The binder covers an exposed helix of the target, where hydrophobic side chains sit alongside a lysine and an aspartate, and reaches into a neighbouring patch of strands lined with valines and aromatic rings. The target is transcription-repair coupling factor from Chitinophagaceae, possibly a single domain of it.

Target sequence: MELKNSFVHHVYFWLKNPESKEDLQKLVEGLQVLSVVKEIKAFHIGKPAPTNREVIDSSYAVSWLNVFETEEDERIYQSHPLHLKFIADYSMLWQKVIVYDSLQF

Starting minibinder, 76 residues: GNLTEDEKDVIAAAVIQEVAKEKGYSDDEARLIATLFFIWRAHHGLSNEEALERVENLDFEEEAPEAEEFLRKPGV

Predicted complex (target, then binder):
Amino acid sequence: MELKNSFVHHVYFWLKNPESKEDLQKLVEGLQVLSVVKEIKAFHIGKPAPTNREVIDSSYAVSWLNVFETEEDERIYQSHPLHLKFIADYSMLWQKVIVYDSLQF
Amino acid sequence: GNLTEDEKDVIAAAVIQEVAKEKGYSDDEARLIATLFFIWRAHHGLSNEEALERVENLDFEEEAPEAEEFLRKPGV
Repeated sequence: MELKNSFVHHVYFWLKNPESKEDLQKLVEGLQVLSVVKEIKAFHIGKPAPTNREVIDSSYAVSWLNVFETEEDERIYQSHPLHLKFIADYSMLWQKVIVYDSLQF
Repeated sequence: GNLTEDEKDVIAAAVIQEVAKEKGYSDDEARLIATLFFIWRAHHGLSNEEALERVENLDFEEEAPEAEEFLRKPGV
């Protein structure tokens, strides 16, 4: 089934301490709380899959995929109290993020 | 029933922002103030009550840069 009328917000996180199982678990727990924001139509919290082809970048720690109905819903998510709390509580855990925002053709 | 801690935090942030806007802060400024509330609890050792009191006595020009730094990491 194709996603219709969607804005996809996909974030990859690299940890400051990539060997820390504790920091990884903290980030995942923070994202689990964040995932209850009602504007999020669907989400996935993932780790690198055990795949190995030249085009695969598996260097990230956590993949945070979100589907919103509209760009406005994603803006509401960005300013949502739980998002503000997430940034305050967890942003010191990562050294780098990459964000891919995409619209349906 | 009892509200979860996350539900209480949503309510607190909503109240903080509404009060800030009543005082003449913009929507963006109100968001920074709600972010300070969370930063103070998470990193400055303040209780909920202490952080709310600090919001009431806010020196926005002095405090806002800390929240701006946290939110400068765009768009997770």

Binder helices 1, 2 and 4 lie against the target helix, which spans Q78 to M92, while the binder's last residue, V76, reaches the strands. Every structure and every effect on binding described here comes from computation, not experiment. Each trial modifies the current lead and is compared with it.

## Trial 1: P74H

What does P74H do to binding?

Prediction: It strengthens binding. The proline, in binder helix 4, only grazes target V97 and V99. Histidine rests against target S91 and W94 and hydrogen-bonds to W94, so a ring with polar nitrogens seems to suit this spot. Binder A42 gains contact with target A88, while binder H43 leaves target M92. This variant becomes the current lead.

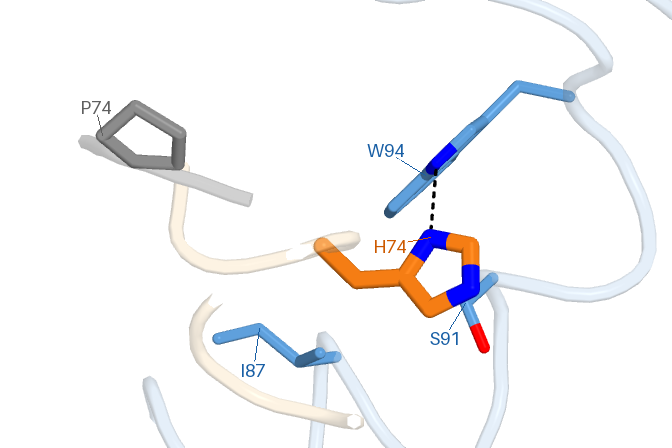
P74H near target I87, S91 and W94, with the old binder laid onto the new pose, the old side chain gray, the new one orange and target residues blue. In every panel, a dashed line is a polar contact in that particular model; the text follows the consensus of the predictions, so the two can differ.

## Trial 2: D6L/A13P/V76S

Does D6L/A13P/V76S gain or lose affinity for the target?

Prediction: It loses a great deal, and no reliable complex is modelled. In the lead, binder D6 forms a salt bridge with target K85, A13 meets target P81, and V76 nestles among target V11, F13, F86, W94 and V97. Removing the charge, putting proline in helix 1 or making the terminal residue polar could each be costly.

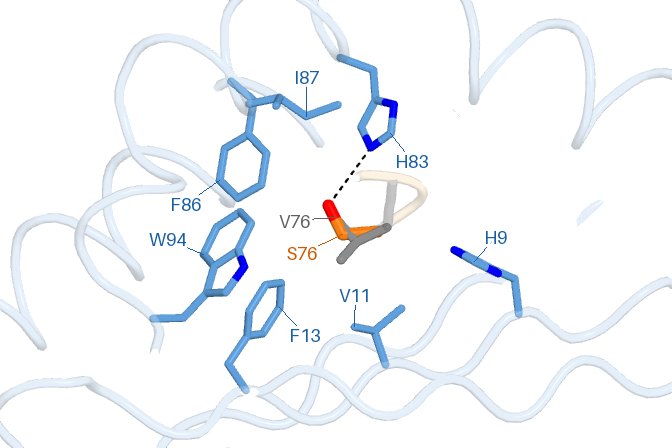
V76S at the pocket that includes target V11, F13, F86 and W94.

## Trial 3: A13Y

How does A13Y alter the interaction with the target?

Prediction: The interaction is diminished. Tyrosine keeps the alanine's contact with target P81 and extends to L84, but binder R31 loses its own contact with L84. The large ring may simply displace a neighbour.

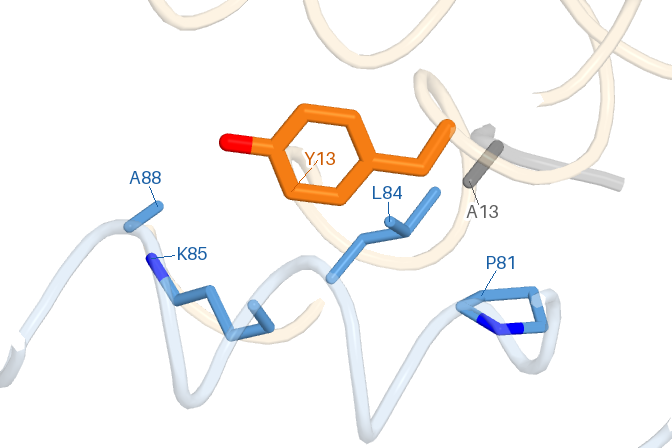
A13Y beside target P81, L84, K85 and A88.

## Trial 4: E5S/Q17L/F38W

Is complex formation favoured or disfavoured by E5S/Q17L/F38W?

Prediction: Strongly disfavoured, with no trustworthy placement of the binder. In the lead, binder E5 only skims target K85, Q17 hydrogen-bonds to the backbone of target S79, and F38 in helix 2 lies against target L84 and K85. Leucine's side chain cannot make that bond and tryptophan may be too bulky, but their effects cannot be separated.

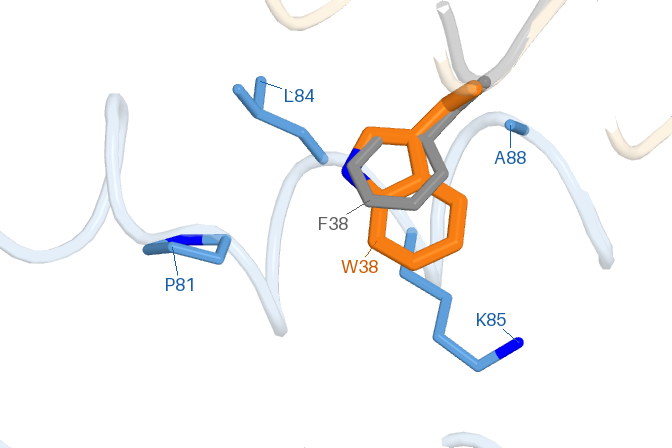
F38W among target P81, L84, K85 and A88.

## Trial 5: E5R/A34L/A42F

Does E5R/A34L/A42F improve binding?

Prediction: No, it is a regression. On binder helix 2, L34 meets target L84 more fully than alanine does, and F42 spreads from target A88 to K85 and D89. On helix 1, R5 finds no lasting partner, D9 loses its salt bridge to target K85, and V10 leaves target P81 and L82. Bulk on one helix may lever the other away.

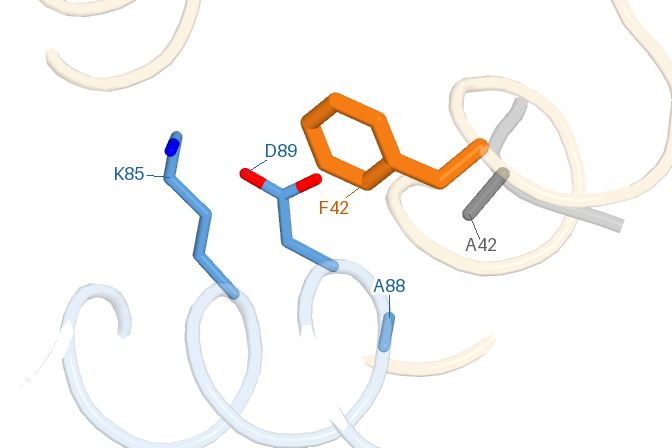
A42F next to target K85, A88 and D89.

## Trial 6: A13E

What effect does A13E have on binding?

Prediction: It weakens binding. Glutamate still touches target P81, but binder V10 loses P81 and L82, and the salt bridge from binder D6 to target K85 breaks. As with tyrosine, a larger side chain here appears to unsettle its neighbours.

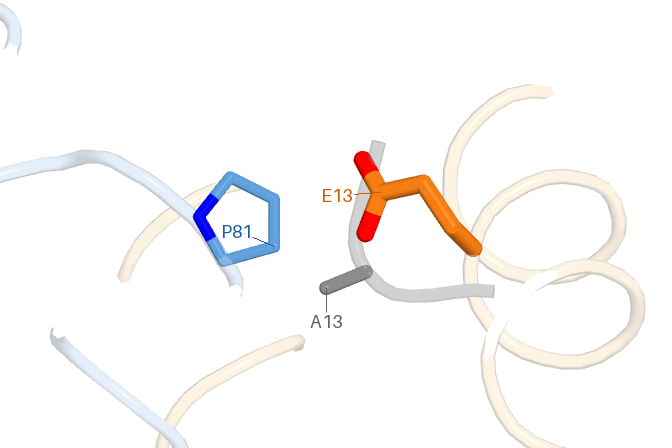
A13E beside target P81.

## Trial 7: I39W/A42H/G75Y

Does affinity rise or fall with I39W/A42H/G75Y?

Prediction: It falls. Binder W39 settles on target A88 and M92, H42 trades target A88 for a hydrogen bond to the backbone of D89, and Y75 covers target L84 and I87. The original isoleucine and glycine hardly reach the target. However, binder D9 loses target K85 and V10 loses target L82, so added bulk again coincides with a looser helix 1.

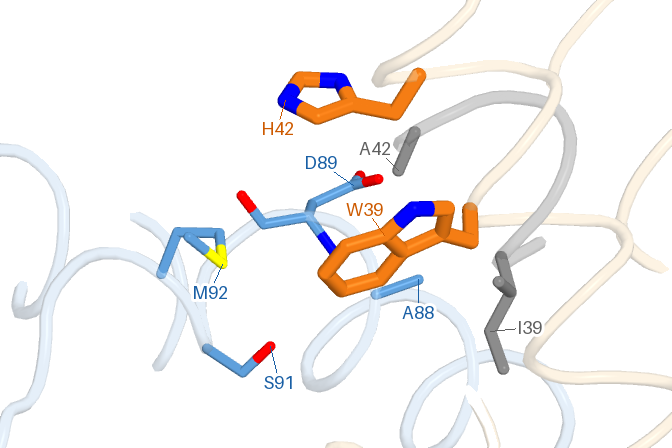
A42H and I39W near target A88, D89, S91 and M92.

## Trial 8: V10D

How does V10D change the interaction?

Prediction: The interaction is diminished. Valine in binder helix 1 sits against target P81 and L82, whereas aspartate holds no stable contact. The salt bridge from binder D6 and the hydrogen bond from binder H74 also disappear. A carboxylate is probably a poor match for this nonpolar patch.

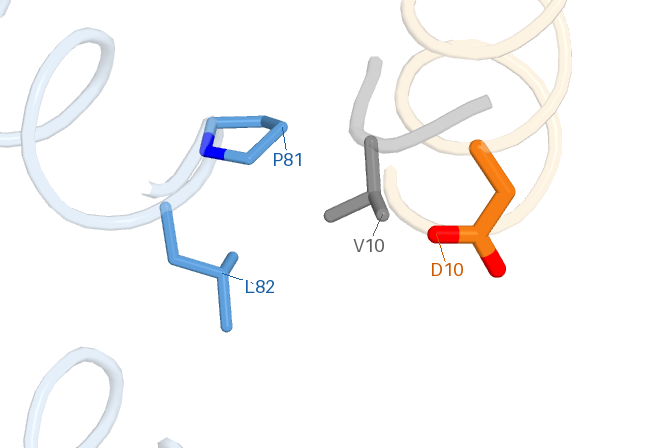
V10D facing target P81 and L82.

## Trial 9: A14P

Does A14P favour or disfavour complex formation?

Prediction: Neither; formation is essentially unaffected. Proline in binder helix 1 meets target P81 more closely than alanine, and binder R31 gains a hydrogen bond to the backbone of target Q78. Meanwhile binder V10 loses target P81 and D9 loses target K85. The changes seem to cancel, and the lead stays as it is.

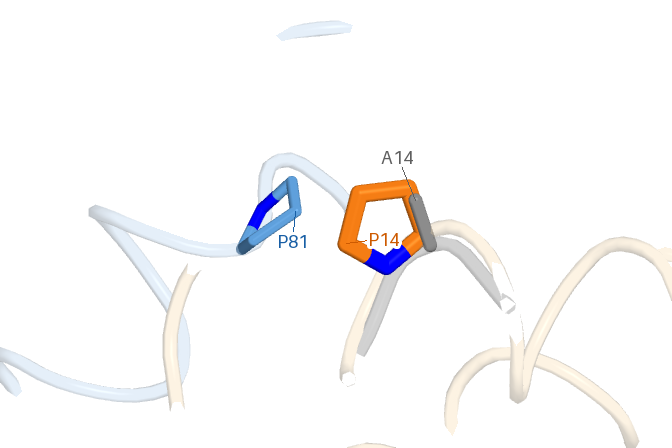
A14P against target P81.

## Trial 10: D6E/F70Y/K73Q

Is D6E/F70Y/K73Q an improvement in binding?

Prediction: No, a regression. Binder Y70 keeps the phenylalanine's contacts with target I87 and A88 and adds hydrogen bonds to their backbone and to S91. E6 touches target L82 but lacks the aspartate's salt bridge to K85, and Q73, like the lysine, only brushes target V97. The lost bridge or the lost lysine may outweigh the new bonds.

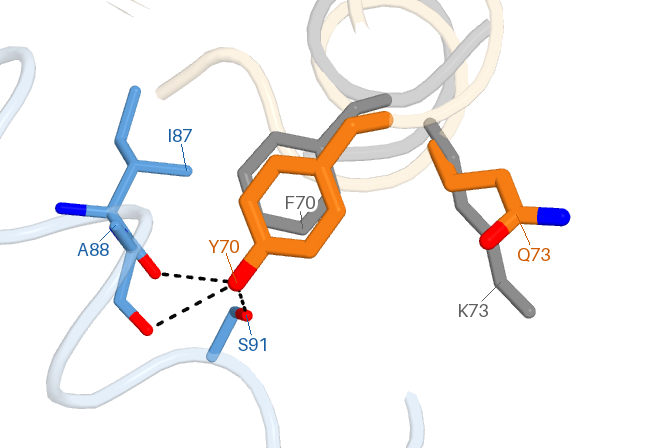
F70Y and K73Q, with target I87, A88 and S91.

## Trial 11: K73G

What does K73G do to binding?

Prediction: It weakens binding. The lysine's faint contact with target V97 vanishes, which hardly explains the result. Glycine might make the end of binder helix 4 too flexible, just before H74 and V76.

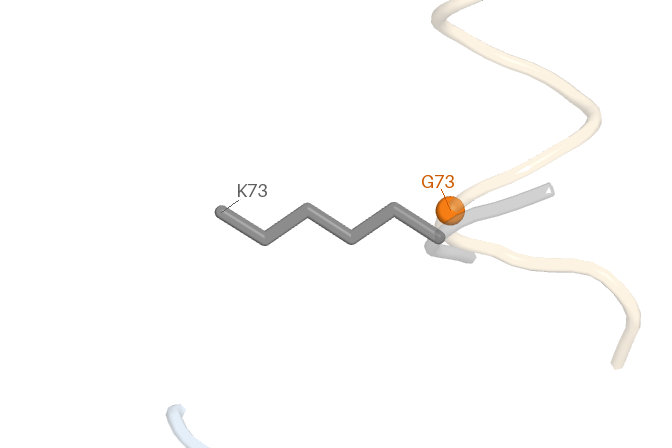
K73G, with no target residue close enough to be drawn.

## Trial 12: R41N

Does the R41N variant gain or lose affinity?

Prediction: It loses affinity. The arginine in binder helix 2 lies near target K85, so removing its positive charge might seem helpful. Yet asparagine makes no consistent contact, and binder H74 loses its hydrogen bond to target W94. The local contacts do not explain this; arginine may support the binder's own fold.

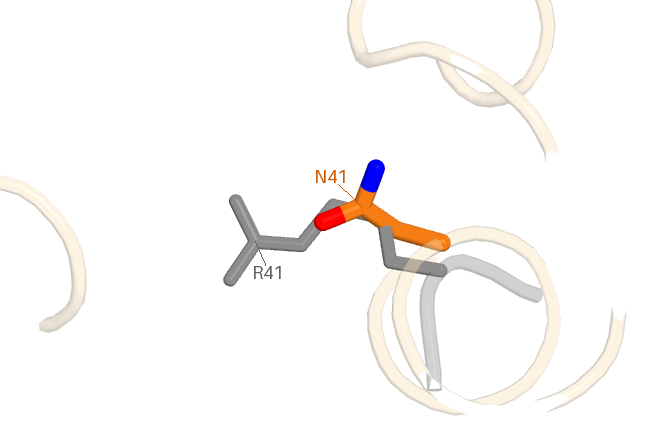
R41N, with the old binder laid onto the new pose and no target residue close enough to be drawn.

## Trial 13: I39T/F70E/K73Y

How does I39T/F70E/K73Y alter the interaction?

Prediction: The interaction is greatly diminished. Binder T39 remains marginal at target A88, and Y73 gains contact with target W94. E70 only skirts target I87 and A88, which phenylalanine covers. Replacing that ring with a charge is the likeliest cause, though it is not tested alone.

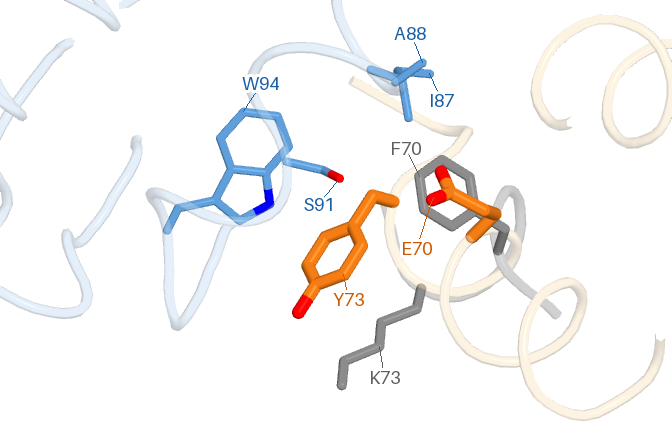
F70E and K73Y near target I87, A88, S91 and W94.

## Trial 14: A34G

Is complex formation favoured or disfavoured by A34G?

Prediction: Disfavoured. Alanine's light touch on target L84 is gone, binder R31 also leaves L84, and binder D9 leaves target K85. Binder D6 and D27 come near the like charges of target D89 and E72, respectively. Glycine may loosen helix 2 and let the binder shift.

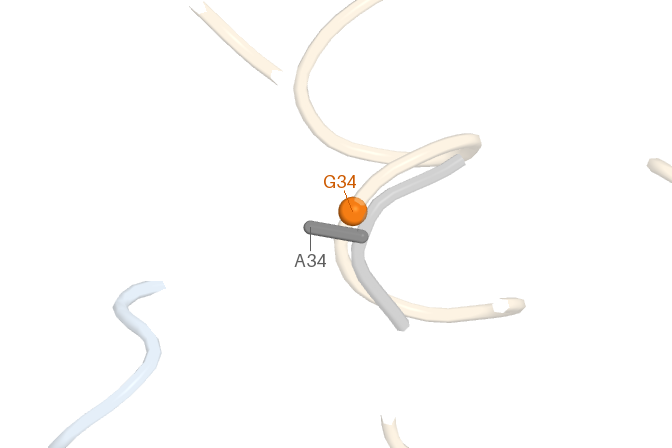
A34G, with the old binder laid onto the new pose and no target residue close enough to be drawn.

## Trial 15: A34W/F38W/L71F

Does A34W/F38W/L71F bind better than the current lead?

Prediction: No, much worse, and the modelling yields no dependable complex. In the lead, binder A34, F38 and L71 all border target L84, with F38 in closest contact. Enlarging them together probably overfills that space, although no single substitution can be blamed.

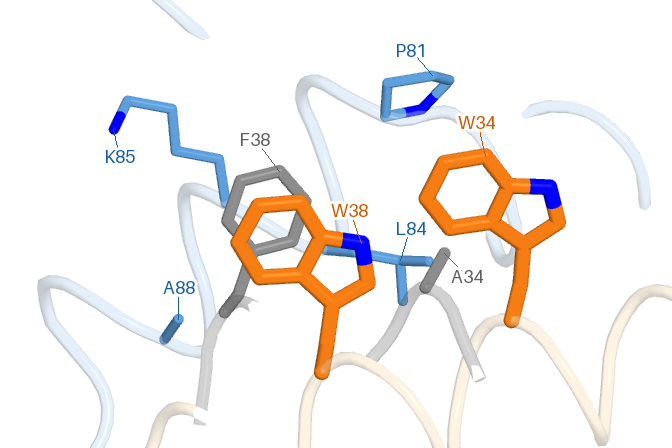
F38W and A34W beside target P81, L84, K85 and A88.

## Trial 16: A13E/R31E/K73H

What happens to binding with A13E/R31E/K73H?

Prediction: It weakens sharply. Binder E31 retains the arginine's contacts with target S79 and L84, E13 still meets target P81, and H73 drifts from target V97. Binder D6 and V10 lose the same contacts as with A13E alone. The steeper drop suggests an added cost from R31E, K73H or both, which the contacts leave unexplained.

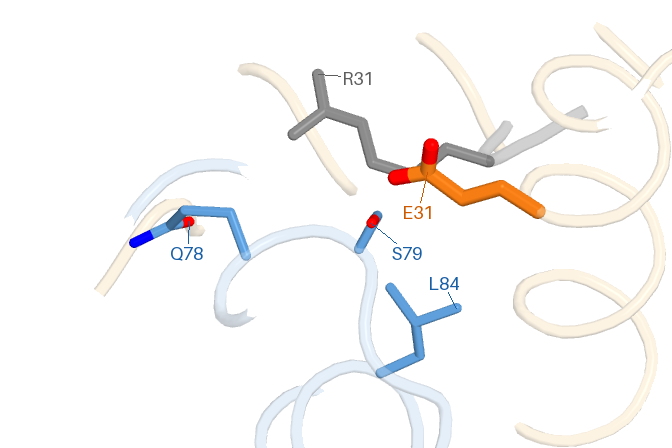
R31E near target Q78, S79 and L84.

## Trial 17: A13G/F70Y/L71M

Does A13G/F70Y/L71M gain or lose affinity?

Prediction: It gains affinity. Binder G13 eases away from target P81, which binder F38 now reaches, and V10 shifts from P81 to target H80. Y70 adds hydrogen bonds to target S91 and the backbone of I87 and A88. Flexible M71 rests on target I87, which leucine only grazes, and V76 gains a backbone hydrogen bond to target Q78. Credit cannot be divided, and all three substitutions enter the current lead.

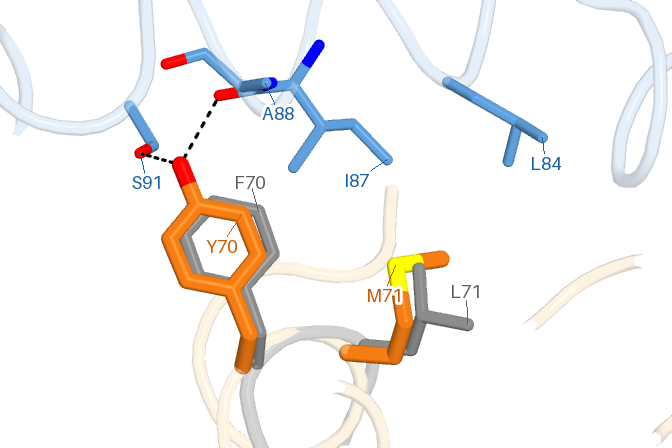
F70Y and L71M around target L84, I87, A88 and S91.

## Trial 18: D9S/E63D/Y70F

How does D9S/E63D/Y70F affect the interaction?

Prediction: The interaction is enhanced. Binder S9 gives up the salt bridge to target K85, while binder D6 keeps its own and draws closer. V10 returns to target P81. Position 63 in helix 4 stays off the interface, and F70 sheds the tyrosine's hydrogen bonds but still covers target I87 and A88. The lost polar contacts therefore look dispensable, though the source of the gain is unclear. All three substitutions are kept.

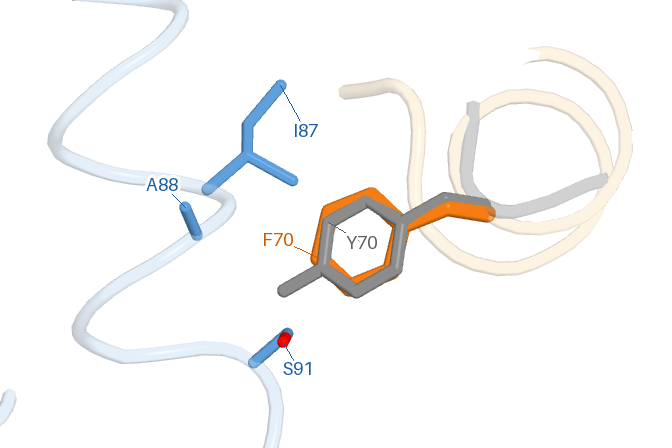
Y70F against target I87, A88 and S91.

## What the target wants

The best design overall comes from trial 18. It differs from the start by D9S/A13G/E63D/L71M/P74H and is predicted to bind far better, with a confidently modelled interface.

Final sequence: GNLTEDEKSVIAGAVIQEVAKEKGYSDDEARLIATLFFIWRAHHGLSNEEALERVENLDFEEDAPEAEEFMRKHGV

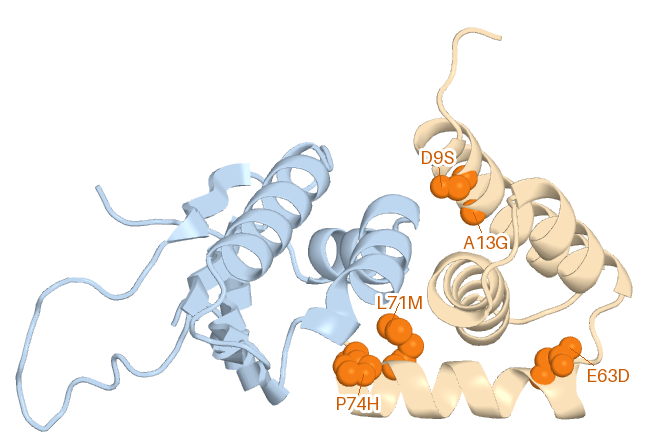
The final complex, with the target pale blue, the binder pale orange and side chains that differ from the start as orange spheres.

The predictions favour a close hydrophobic fit along the target helix: binder V10 on target P81 and L82, F38 on target P81, L84 and K85, and an aromatic ring at 70, with M71 beside it, on target I87. Binder V76 anchors the tail against target V11, I87 and V97, with backbone hydrogen bonds to target H9 and Q78.

Among polar residues, histidine at binder position 74, bonded to target W94, is the only gain traced to a single substitution. The best design also keeps D6 paired with target K85, and Q17 and H43 bonded to the target backbone. The predictions support retaining binder R41 and K73, and less directly R31, for reasons the contacts do not reveal.

They favour small residues at binder positions 13, 34 and 42, though the evidence at 42 comes only from combined substitutions, and alanine does better than glycine at 34. They argue against acidic residues at 10 and 13 and, less certainly, against glutamate at 70 and tryptophan at 38. Above all, they discourage bulk that gains local contacts at the expense of neighbouring ones.